Biochemist: The starting design is a nanobody against a bacterial glyoxalase/bleomycin resistance protein/dioxygenase.

The target sequence is: MDYKFSHIGIPTTENKNWDGFYEPGKIHYTEFNKDEYSIEWVKFDADSPMPELMRTVPHVAYFVDNMEDALQGKDILVDTFSPAEGVRVAFIKHNGTPVEFMEVKE

The nanobody sequence is: EVQLVESGGGLVQPGGSLTLSCAASGFTINTYAMAWYRQAPGKKRELVAYITSRGVTAYMKSVKGRFTISRDNAKNSVYLQMNSLRAEDTAVYYCAAVGSYYGLAYWGQGTLVTVSS

Predicted structure:
């Protein structure tokens, strides 16, 4: 399995100049493509349905070629969903750390 | 005025190759992820290839190993090298700039690729 680094997500309680809001997760975010260090800053509204780990611990994100293969045998934190057209993502728990997989879907 | 202009489409035989180009004007691509989408008649639009501002690439499964996305920030341009073309690759190909992680900011007009004997 090839993992290609995409970005780091860092949760914060501070207000920032947000680039967007992901309503299903109640997540305000900055765009990591604009960041020199590929950081996505994220702030969760109090009513966010996302797991505690994602709201408190930074995550690292990787592109994968096959989501099903990447998830096999893993401790799934958030199962596969599509935040954007043509993209699937999922989160696993790895030694207490959220890891995000991102896939261009067929 | 913001524009993305695709070129390089055409008629090609199965197994052939084409290079698509996308020239951006009115903005710089440096801080955008860039993508190629395609749409065949009567089908849903598909994300074909994606390249981050840092040059990390991802592809749909059916084109991986055959297609290569690249960017040249100095020329404000994005490319799609298409090798080993198949009839199923026939579509209008669109260049796009990703304005937010989950949204598209700008689209091109498209360039037609026809793969036929």
């Amino acid at each position: 399995m090839d993992y290609k680094f995409s970005h780091i997500g860092i949760p914060t309680t501070e207000n920032k100049n947000w680039d967007g809001f992901y309503e299903p997760g109640k997540i305000h975010y900055t765009e990591f493509n604009k960041d020199e260090y590929s950081i996505e800053w994220v702030k969760f509204d109090a009513d966010s349905p996302m797991p505690e780990l994602m709201r408190t611990v930074p995550h690292v994100a990787y592109f994968v070629d096959n989501m099903e293969d990447a998830l096999q045998g893993k401790d799934i934190l958030v199962d596969t969903f599509s935040p954007a057209e043509g993209v699937r993502v999922a989160f696993i728990k790895h030694n207490g750390t959220p890891v995000e997989f991102m896939e261009v879907k067929e | 005025e913001v524009q993305l202009v695709e070129s390089g489409g055409g008629l090609v035989q199965p197994g052939g190759s084409l290079t698509l180009s996308c020239a951006a004007s009115g903005f710089t691509i440096n801080t955008y992820a860039m993508a190629w989408y395609r749409q065949a008649p009567g089908k849903k639009r598909e994300l074909v290839a994606y390249i981050t501002s840092r040059g990390v690439t991802a592809y749909m499964k059916s084109v991986k190993g055959r297609f290569t996305i690249s960017r040249d920030n100095a020329k404000n341009s994005v490319y799609l090298q298409m090798n080993s073309l198949r009839a199923e690759d026939t579509a209008v190909y669109y260049c796009a700039a990703v304005g937010s992680y989950y949204g598209l900011a700008y689209w091109g007009q498209g360039t037609l690729v026809t793969v036929s004997s």

How does it sit?

Structural biologist: All structures and binding outcomes here are computed, not measured. Numbering runs sequentially along each chain, with no antibody scheme.

In CDR2, the binder's Tyr50, Thr52, Val56 and Ala58 gather around target Phe63. Binder Ser53 hydrogen-bonds to target Asn33, and binder Arg54 to the target backbone at Asp35 and Glu36. From CDR3, Tyr101 lies against target His7, Phe32 and Met102 and hydrogen-bonds to target Glu100, while binder Tyr102 meets target Tyr29 and Pro83. The framework adds salt bridges.

Biochemist: How does a nanobody mutant bind with alanine in place of Ser53, leucine in place of Ala58, glutamate in place of Gly99 and leucine in place of Gly103?

Structural biologist: Far more weakly than the start, by prediction. Alanine lacks the hydroxyl for bonding to target Asn33, and CDR3 loses two flexible glycines. No reliable pose emerges, however, so the cause stays open.

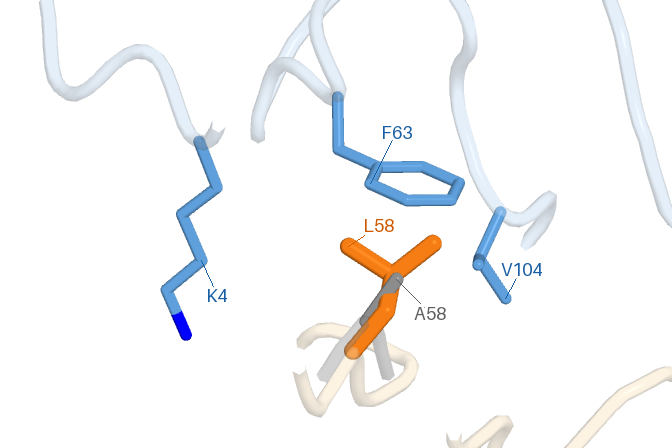
Leucine in place of Ala58 near target Lys4, Phe63 and Val104, with the old side chain gray, the new one orange and target residues blue. Each close-up shows one of several predicted models, with close polar atoms joined by dashes; a bond that most other predictions lack is treated as absent in the text.

Biochemist: Is it favourable to put methionine in place of Thr52, asparagine in place of Arg54, valine in place of Ala58 and methionine in place of Tyr102?

Structural biologist: No, it is predicted to be unfavourable. Binder Met52 leaves target Phe63 for Ser6 and Phe32, and binder Met102 trades target Tyr29 and Pro83 for Val87. The shorter asparagine loses arginine's hydrogen bonds to the target backbone. Binder Val58 adds target Val104, but the losses may outweigh that.

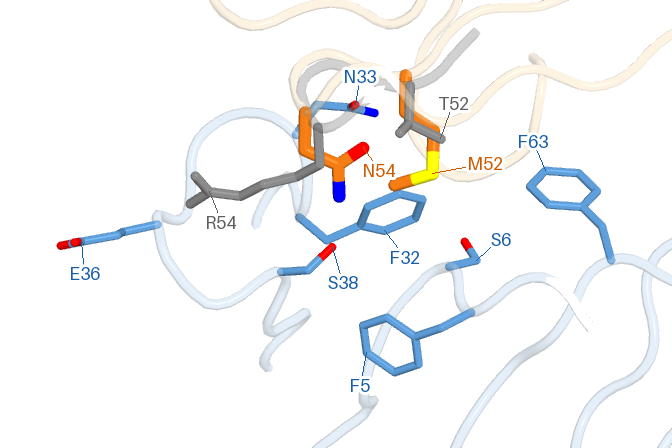
Methionine in place of Thr52 and asparagine in place of Arg54, near target Phe32, Glu36 and Phe63.

Biochemist: How does a mutant fare with methionine in place of Ala33, serine in place of Arg54, tyrosine in place of Thr57 and tryptophan in place of Ala58?

Structural biologist: Much worse in the predictions, with no dependable placement. Three larger side chains may crowd the binding face, and serine is probably too short to reach target Asp35 and Glu36.

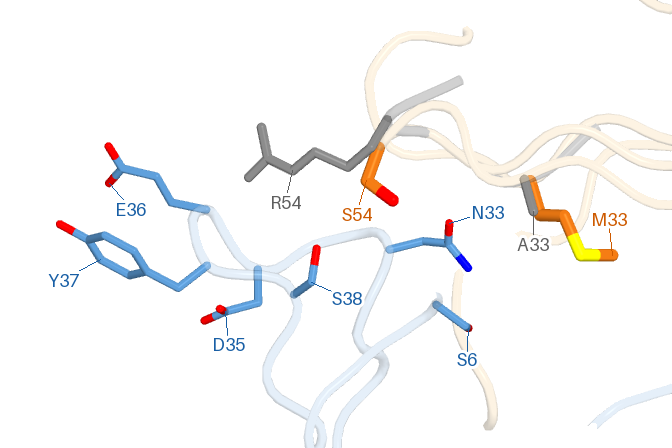
Serine in place of Arg54 and methionine in place of Ala33, overlaid on the earlier pose near target Asn33, Asp35 and Glu36.

Biochemist: Is binding diminished with asparagine in place of Tyr32 and tryptophan in place of Ala58?

Structural biologist: Yes, predicted binding falls steeply, and the pose is uncertain. Binder Tyr32 only grazes target Asn33, though it may support its own loop. Tryptophan could be too large for alanine's spot against target Phe63.

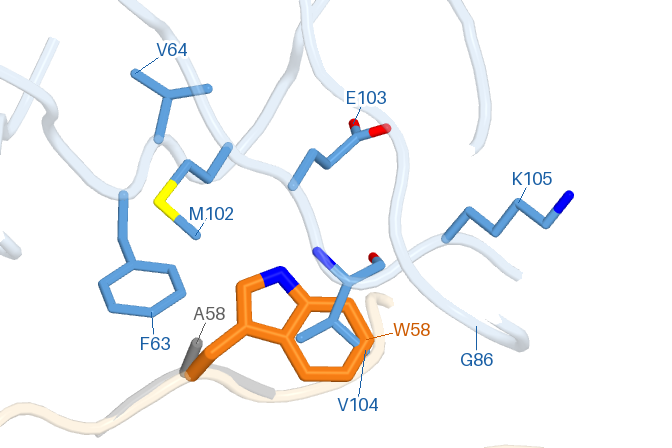
Tryptophan in place of Ala58, overlaid on the earlier pose near target Phe63 and Val104.

Biochemist: Does tryptophan in place of Val56, with leucine in place of Tyr102, compromise recognition?

Structural biologist: Yes, modelled recognition suffers badly. The mutations put a bulky ring beside target Phe63 and remove one from target Tyr29 and Pro83. Without a trustworthy pose, either could be responsible.

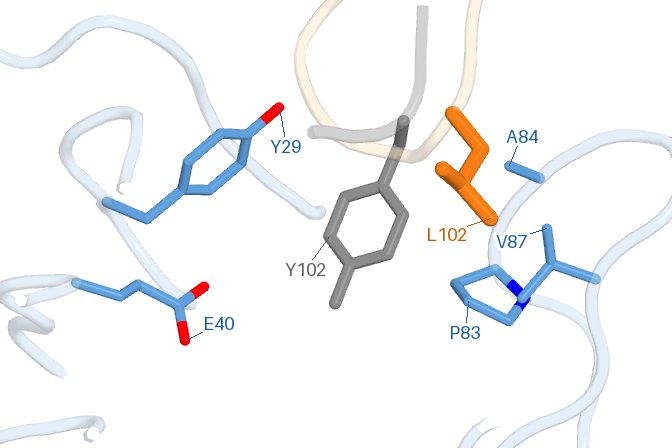
Leucine in place of Tyr102, overlaid on the earlier pose near target Tyr29 and Pro83.

Biochemist: How does binding compare with asparagine in place of Arg54, isoleucine in place of Ala58, lysine in place of Tyr101 and alanine in place of Gly103?

Structural biologist: It is expected to be far weaker. Partners of target Glu36, Phe63 and Glu100 all change at once, and no clear arrangement shows what their replacements do.

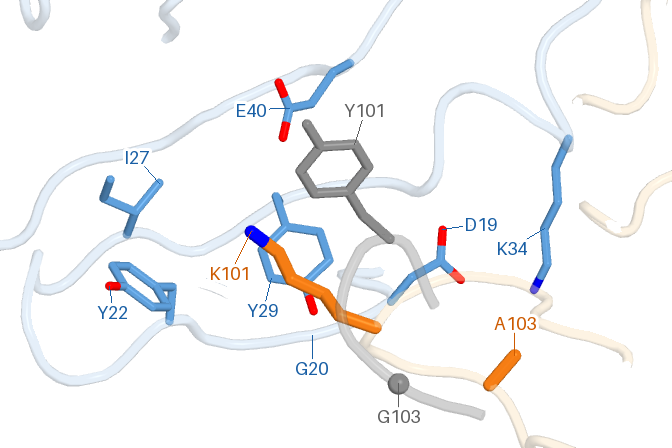
Lysine in place of Tyr101 and alanine in place of Gly103, overlaid on the earlier pose near target Tyr22, Tyr29 and Glu40.

Biochemist: Is it favourable to have phenylalanine in place of Tyr50, histidine in place of Arg54, arginine in place of Tyr59 and leucine in place of Tyr102?

Structural biologist: No, the prediction is strongly unfavourable. Altering the tyrosines beside target Phe63 and Tyr29 might loosen both patches, but the complex is too uncertain to tell.

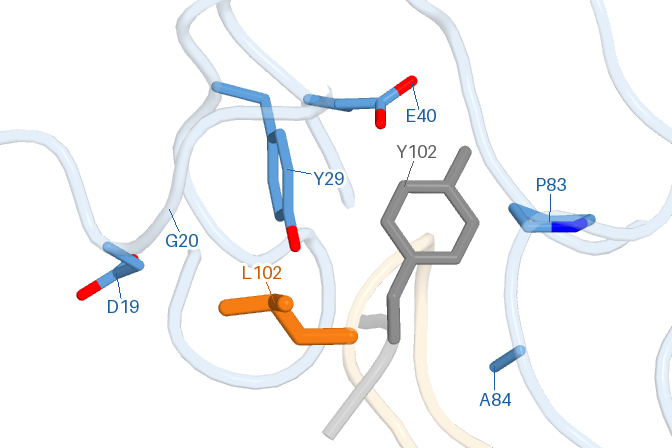
Leucine in place of Tyr102, near target Tyr29, Glu40 and Pro83.

Biochemist: How does the nanobody fare with methionine in place of Val56 and tryptophan in place of Tyr101?

Structural biologist: Far worse as modelled, with no convincing fit. Tryptophan is bigger than tyrosine and lacks its hydroxyl for target Glu100. Flexible methionine may also suit target Phe63 less well than compact valine.

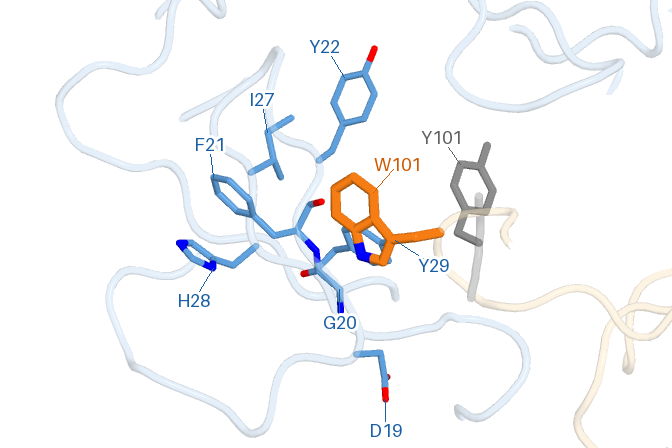
Tryptophan in place of Tyr101, overlaid on the earlier pose near target Tyr22 and Tyr29.

Biochemist: Is binding diminished by alanine in place of Ser53, lysine in place of Arg54, isoleucine in place of Val56 and leucine in place of Ala58?

Structural biologist: Yes, greatly, according to the prediction. Enlarging two neighbours of target Phe63 while changing the hydrogen-bond partners of target Asn33 and Glu36 may be too much for CDR2. There is no firm pose to confirm that.

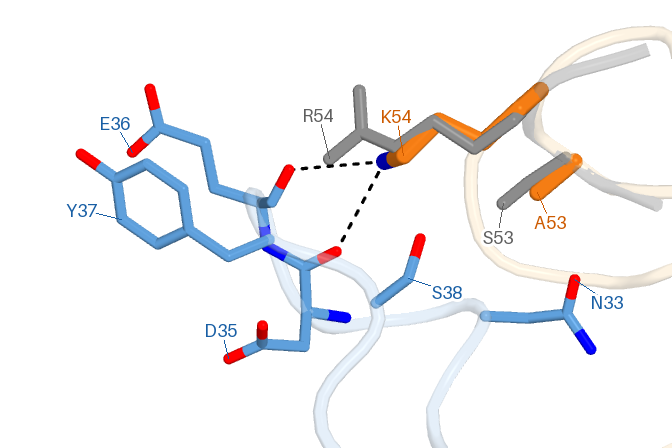
Lysine in place of Arg54 and alanine in place of Ser53, near target Asn33, Asp35 and Glu36.

Biochemist: Does asparagine in place of Tyr32, with arginine in place of Val56, compromise recognition?

Structural biologist: Yes, computed recognition drops sharply, and the placement is unresolved. Arginine would bring positive charge to a hydrophobic contact with target Phe63, near target Lys4, though the tyrosine loss could also matter. The starting design remains the current lead.

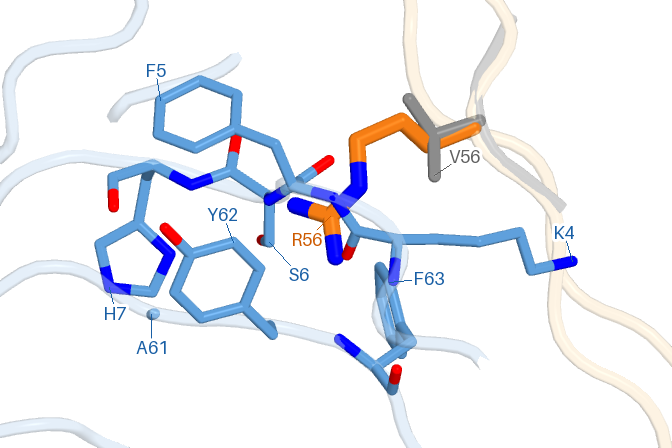
Arginine in place of Val56, overlaid on the earlier pose near target Lys4 and Phe63.

Biochemist: How does a mutant bind with histidine in place of Arg54 and arginine in place of Val98?

Structural biologist: More tightly, by prediction, so it becomes the current lead. Binder His54 keeps the hydrogen bond to target Asp35, loses the one to Glu36, and rests its ring against target Asn33 and Ser38. Binder Arg98 brushes target Ala84 and Glu85, where valine has no lasting contact. Either ring packing or charge attraction could help.

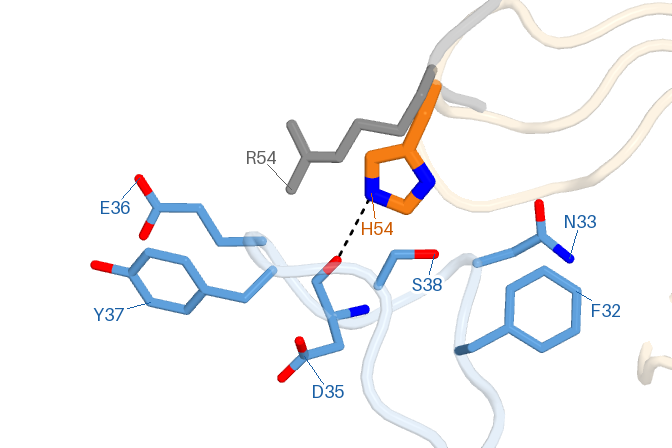
Histidine in place of Arg54, near target Asn33, Asp35 and Ser38.

Biochemist: On that lead, is lysine in place of Arg98, with glycine in place of Ser100, favourable?

Structural biologist: It is predicted to be about neutral, and neither is kept. Lysine preserves the positive charge near target Glu85. Glycine gives up serine's hydrogen bond and packing with target Tyr29, which suggests these are dispensable or offset by binder Tyr101 reaching target Val89.

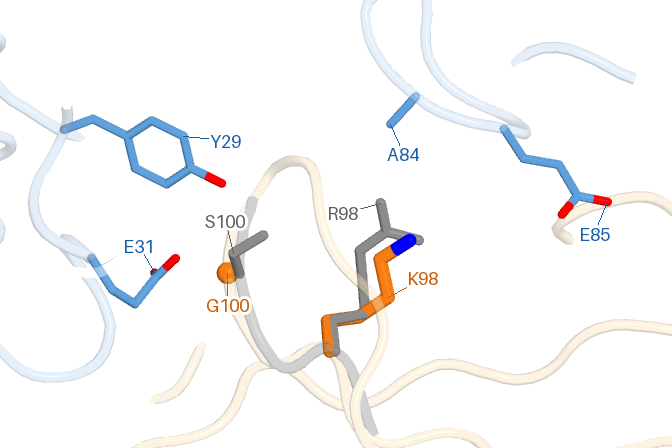
Glycine in place of Ser100 and lysine in place of Arg98, near target Tyr29 and Glu85.

Biochemist: How does a mutant fare with leucine in place of Ala58 and lysine in place of Tyr101?

Structural biologist: Better in the predictions, and both join the current lead. Binder Lys101 still lies along target Phe32 and Met102, but now hydrogen-bonds to target His7 and forms salt bridges with target Glu40 and Glu100. A hydrocarbon stem with a positive tip seems well suited to this partly greasy, acidic pocket. Binder Leu58 extends from target Phe63 to Val104.

Neither mutation can take sole credit. Both also occur in much poorer mutants, so context evidently matters.

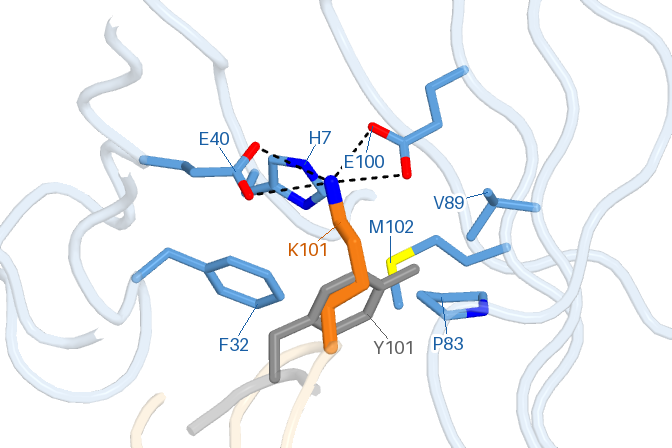
Lysine in place of Tyr101, near target His7, Phe32, Glu40 and Glu100.

Biochemist: Is binding diminished with isoleucine in place of Thr31, glutamate in place of Tyr50, arginine in place of Leu58 and isoleucine in place of Tyr102?

Structural biologist: Yes, modelled binding is far weaker, with no credible pose, so the lead stays. Two charges replace side chains covering target Phe63 and Val104, probably a poor match for that hydrophobic patch. The ring against target Tyr22, Tyr29 and Pro83 goes too.

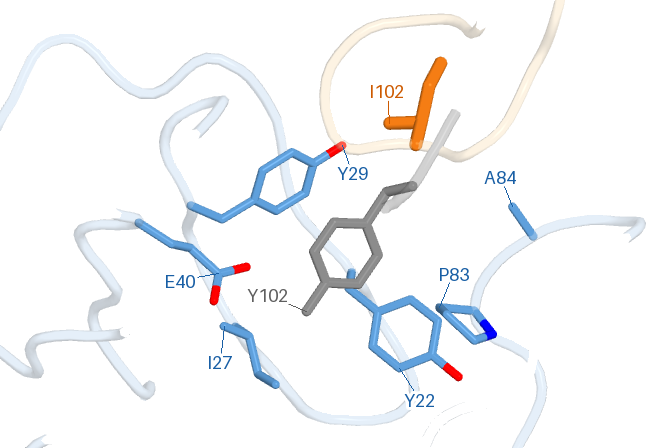
Isoleucine in place of Tyr102, overlaid on the earlier pose near target Tyr22, Tyr29 and Pro83.

Biochemist: Does valine in place of Tyr32, with leucine in place of Gly103, compromise recognition?

Structural biologist: Yes, predicted recognition is worse, and the pair is dropped. Both positions only skim the target, before and after. Binder Ser100, however, loses hydrogen bonds to the target backbone at Phe32 and Asn33, hinting at a shift in CDR3.

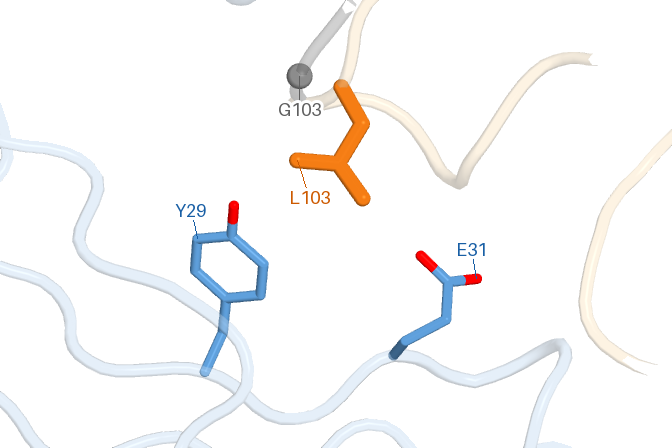
Leucine in place of Gly103, near target Tyr29 and Glu31.

Biochemist: How does a mutant bind with glutamate in place of Gly99, leucine in place of Gly103, glycine in place of Leu104 and proline in place of Ala105?

Structural biologist: More tightly than the current lead, as computed, and all four are carried forward. Binder Glu99 hydrogen-bonds to target Asn33 through its backbone, so its charge may be incidental. Binder Pro105 gains contact with target Glu85, and binder Arg98 with target Val87, although CDR2 sheds some contacts.

Binder Leu103 and Gly104 touch only lightly. Moving the glycine and adding a rigid proline may reshape the loop, which could explain why leucine is accommodated here.

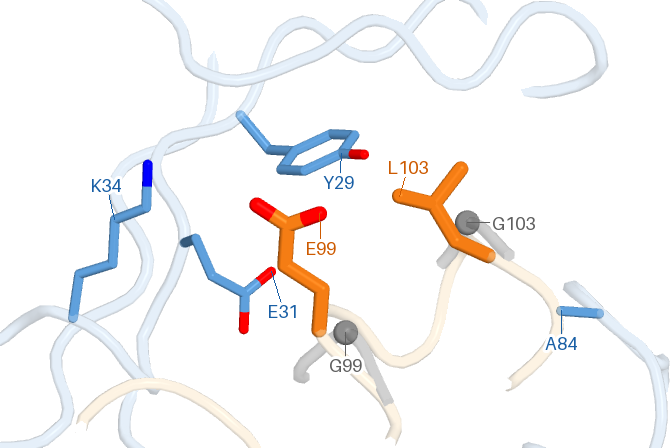
Glutamate in place of Gly99 and leucine in place of Gly103, near target Tyr29, Glu31, Lys34 and Ala84.

Biochemist: Is alanine in place of Ser53, with lysine in place of His54, favourable?

Structural biologist: The prediction is roughly neutral, so the lead stands. Alanine still touches target Asn33 without serine's hydrogen bonds. Lysine loses histidine's packing but keeps the bond to the backbone of target Asp35. The contacts don't explain why those losses cost so little.

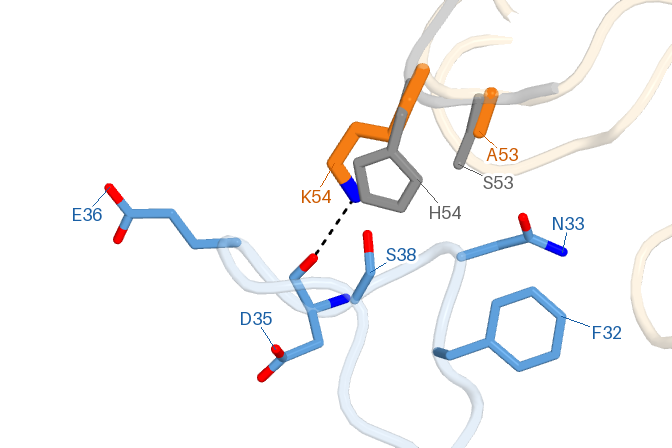
Lysine in place of His54 and alanine in place of Ser53, near target Asn33, Asp35 and Ser38.

Biochemist: Which design is best overall?

Structural biologist: The one carrying His54, Leu58, Arg98, Glu99, Lys101, Leu103, Gly104 and Pro105. It is predicted to bind far better than the start, with a confidently modelled interface.

Its sequence is: EVQLVESGGGLVQPGGSLTLSCAASGFTINTYAMAWYRQAPGKKRELVAYITSHGVTLYMKSVKGRFTISRDNAKNSVYLQMNSLRAEDTAVYYCAARESKYLGPYWGQGTLVTVSS

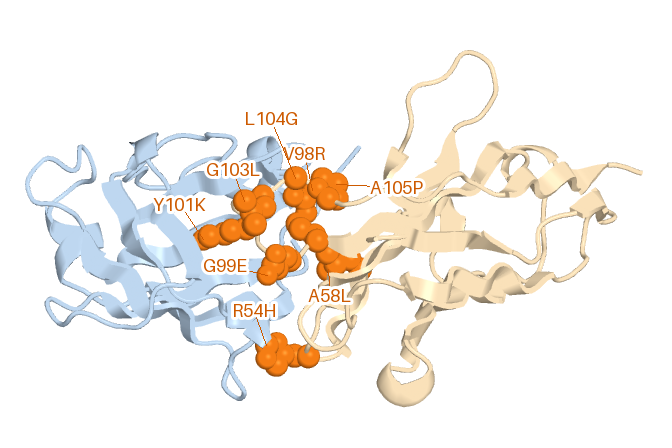
The whole final complex, target pale blue and binder pale orange, with side chains that differ from the start as orange spheres.

Biochemist: What does this target want from a binder?

Structural biologist: The predictions favour lysine at binder position 101, reaching past target Phe32 and Met102 to Glu40 and Glu100, with binder Tyr102 against target Tyr22 and Tyr29. Around target Phe63 and its neighbours, they favour uncharged packing from the binder's Tyr50, Thr52, Val56 and Leu58. Binder position 54 appears to need a donor that reaches the backbone of target Asp35, such as histidine or lysine. Near target Glu85, the favoured CDR3 offers a positive residue at 98 and proline at 105.

The predictions go against mutants with tryptophan or charged residues at the target's Phe63 patch, and against those lacking binder Tyr32 or Tyr102. Every mutation comes in company, though, so these preferences are inferred from combinations, and a side chain that belongs to a poor one can still belong to the best.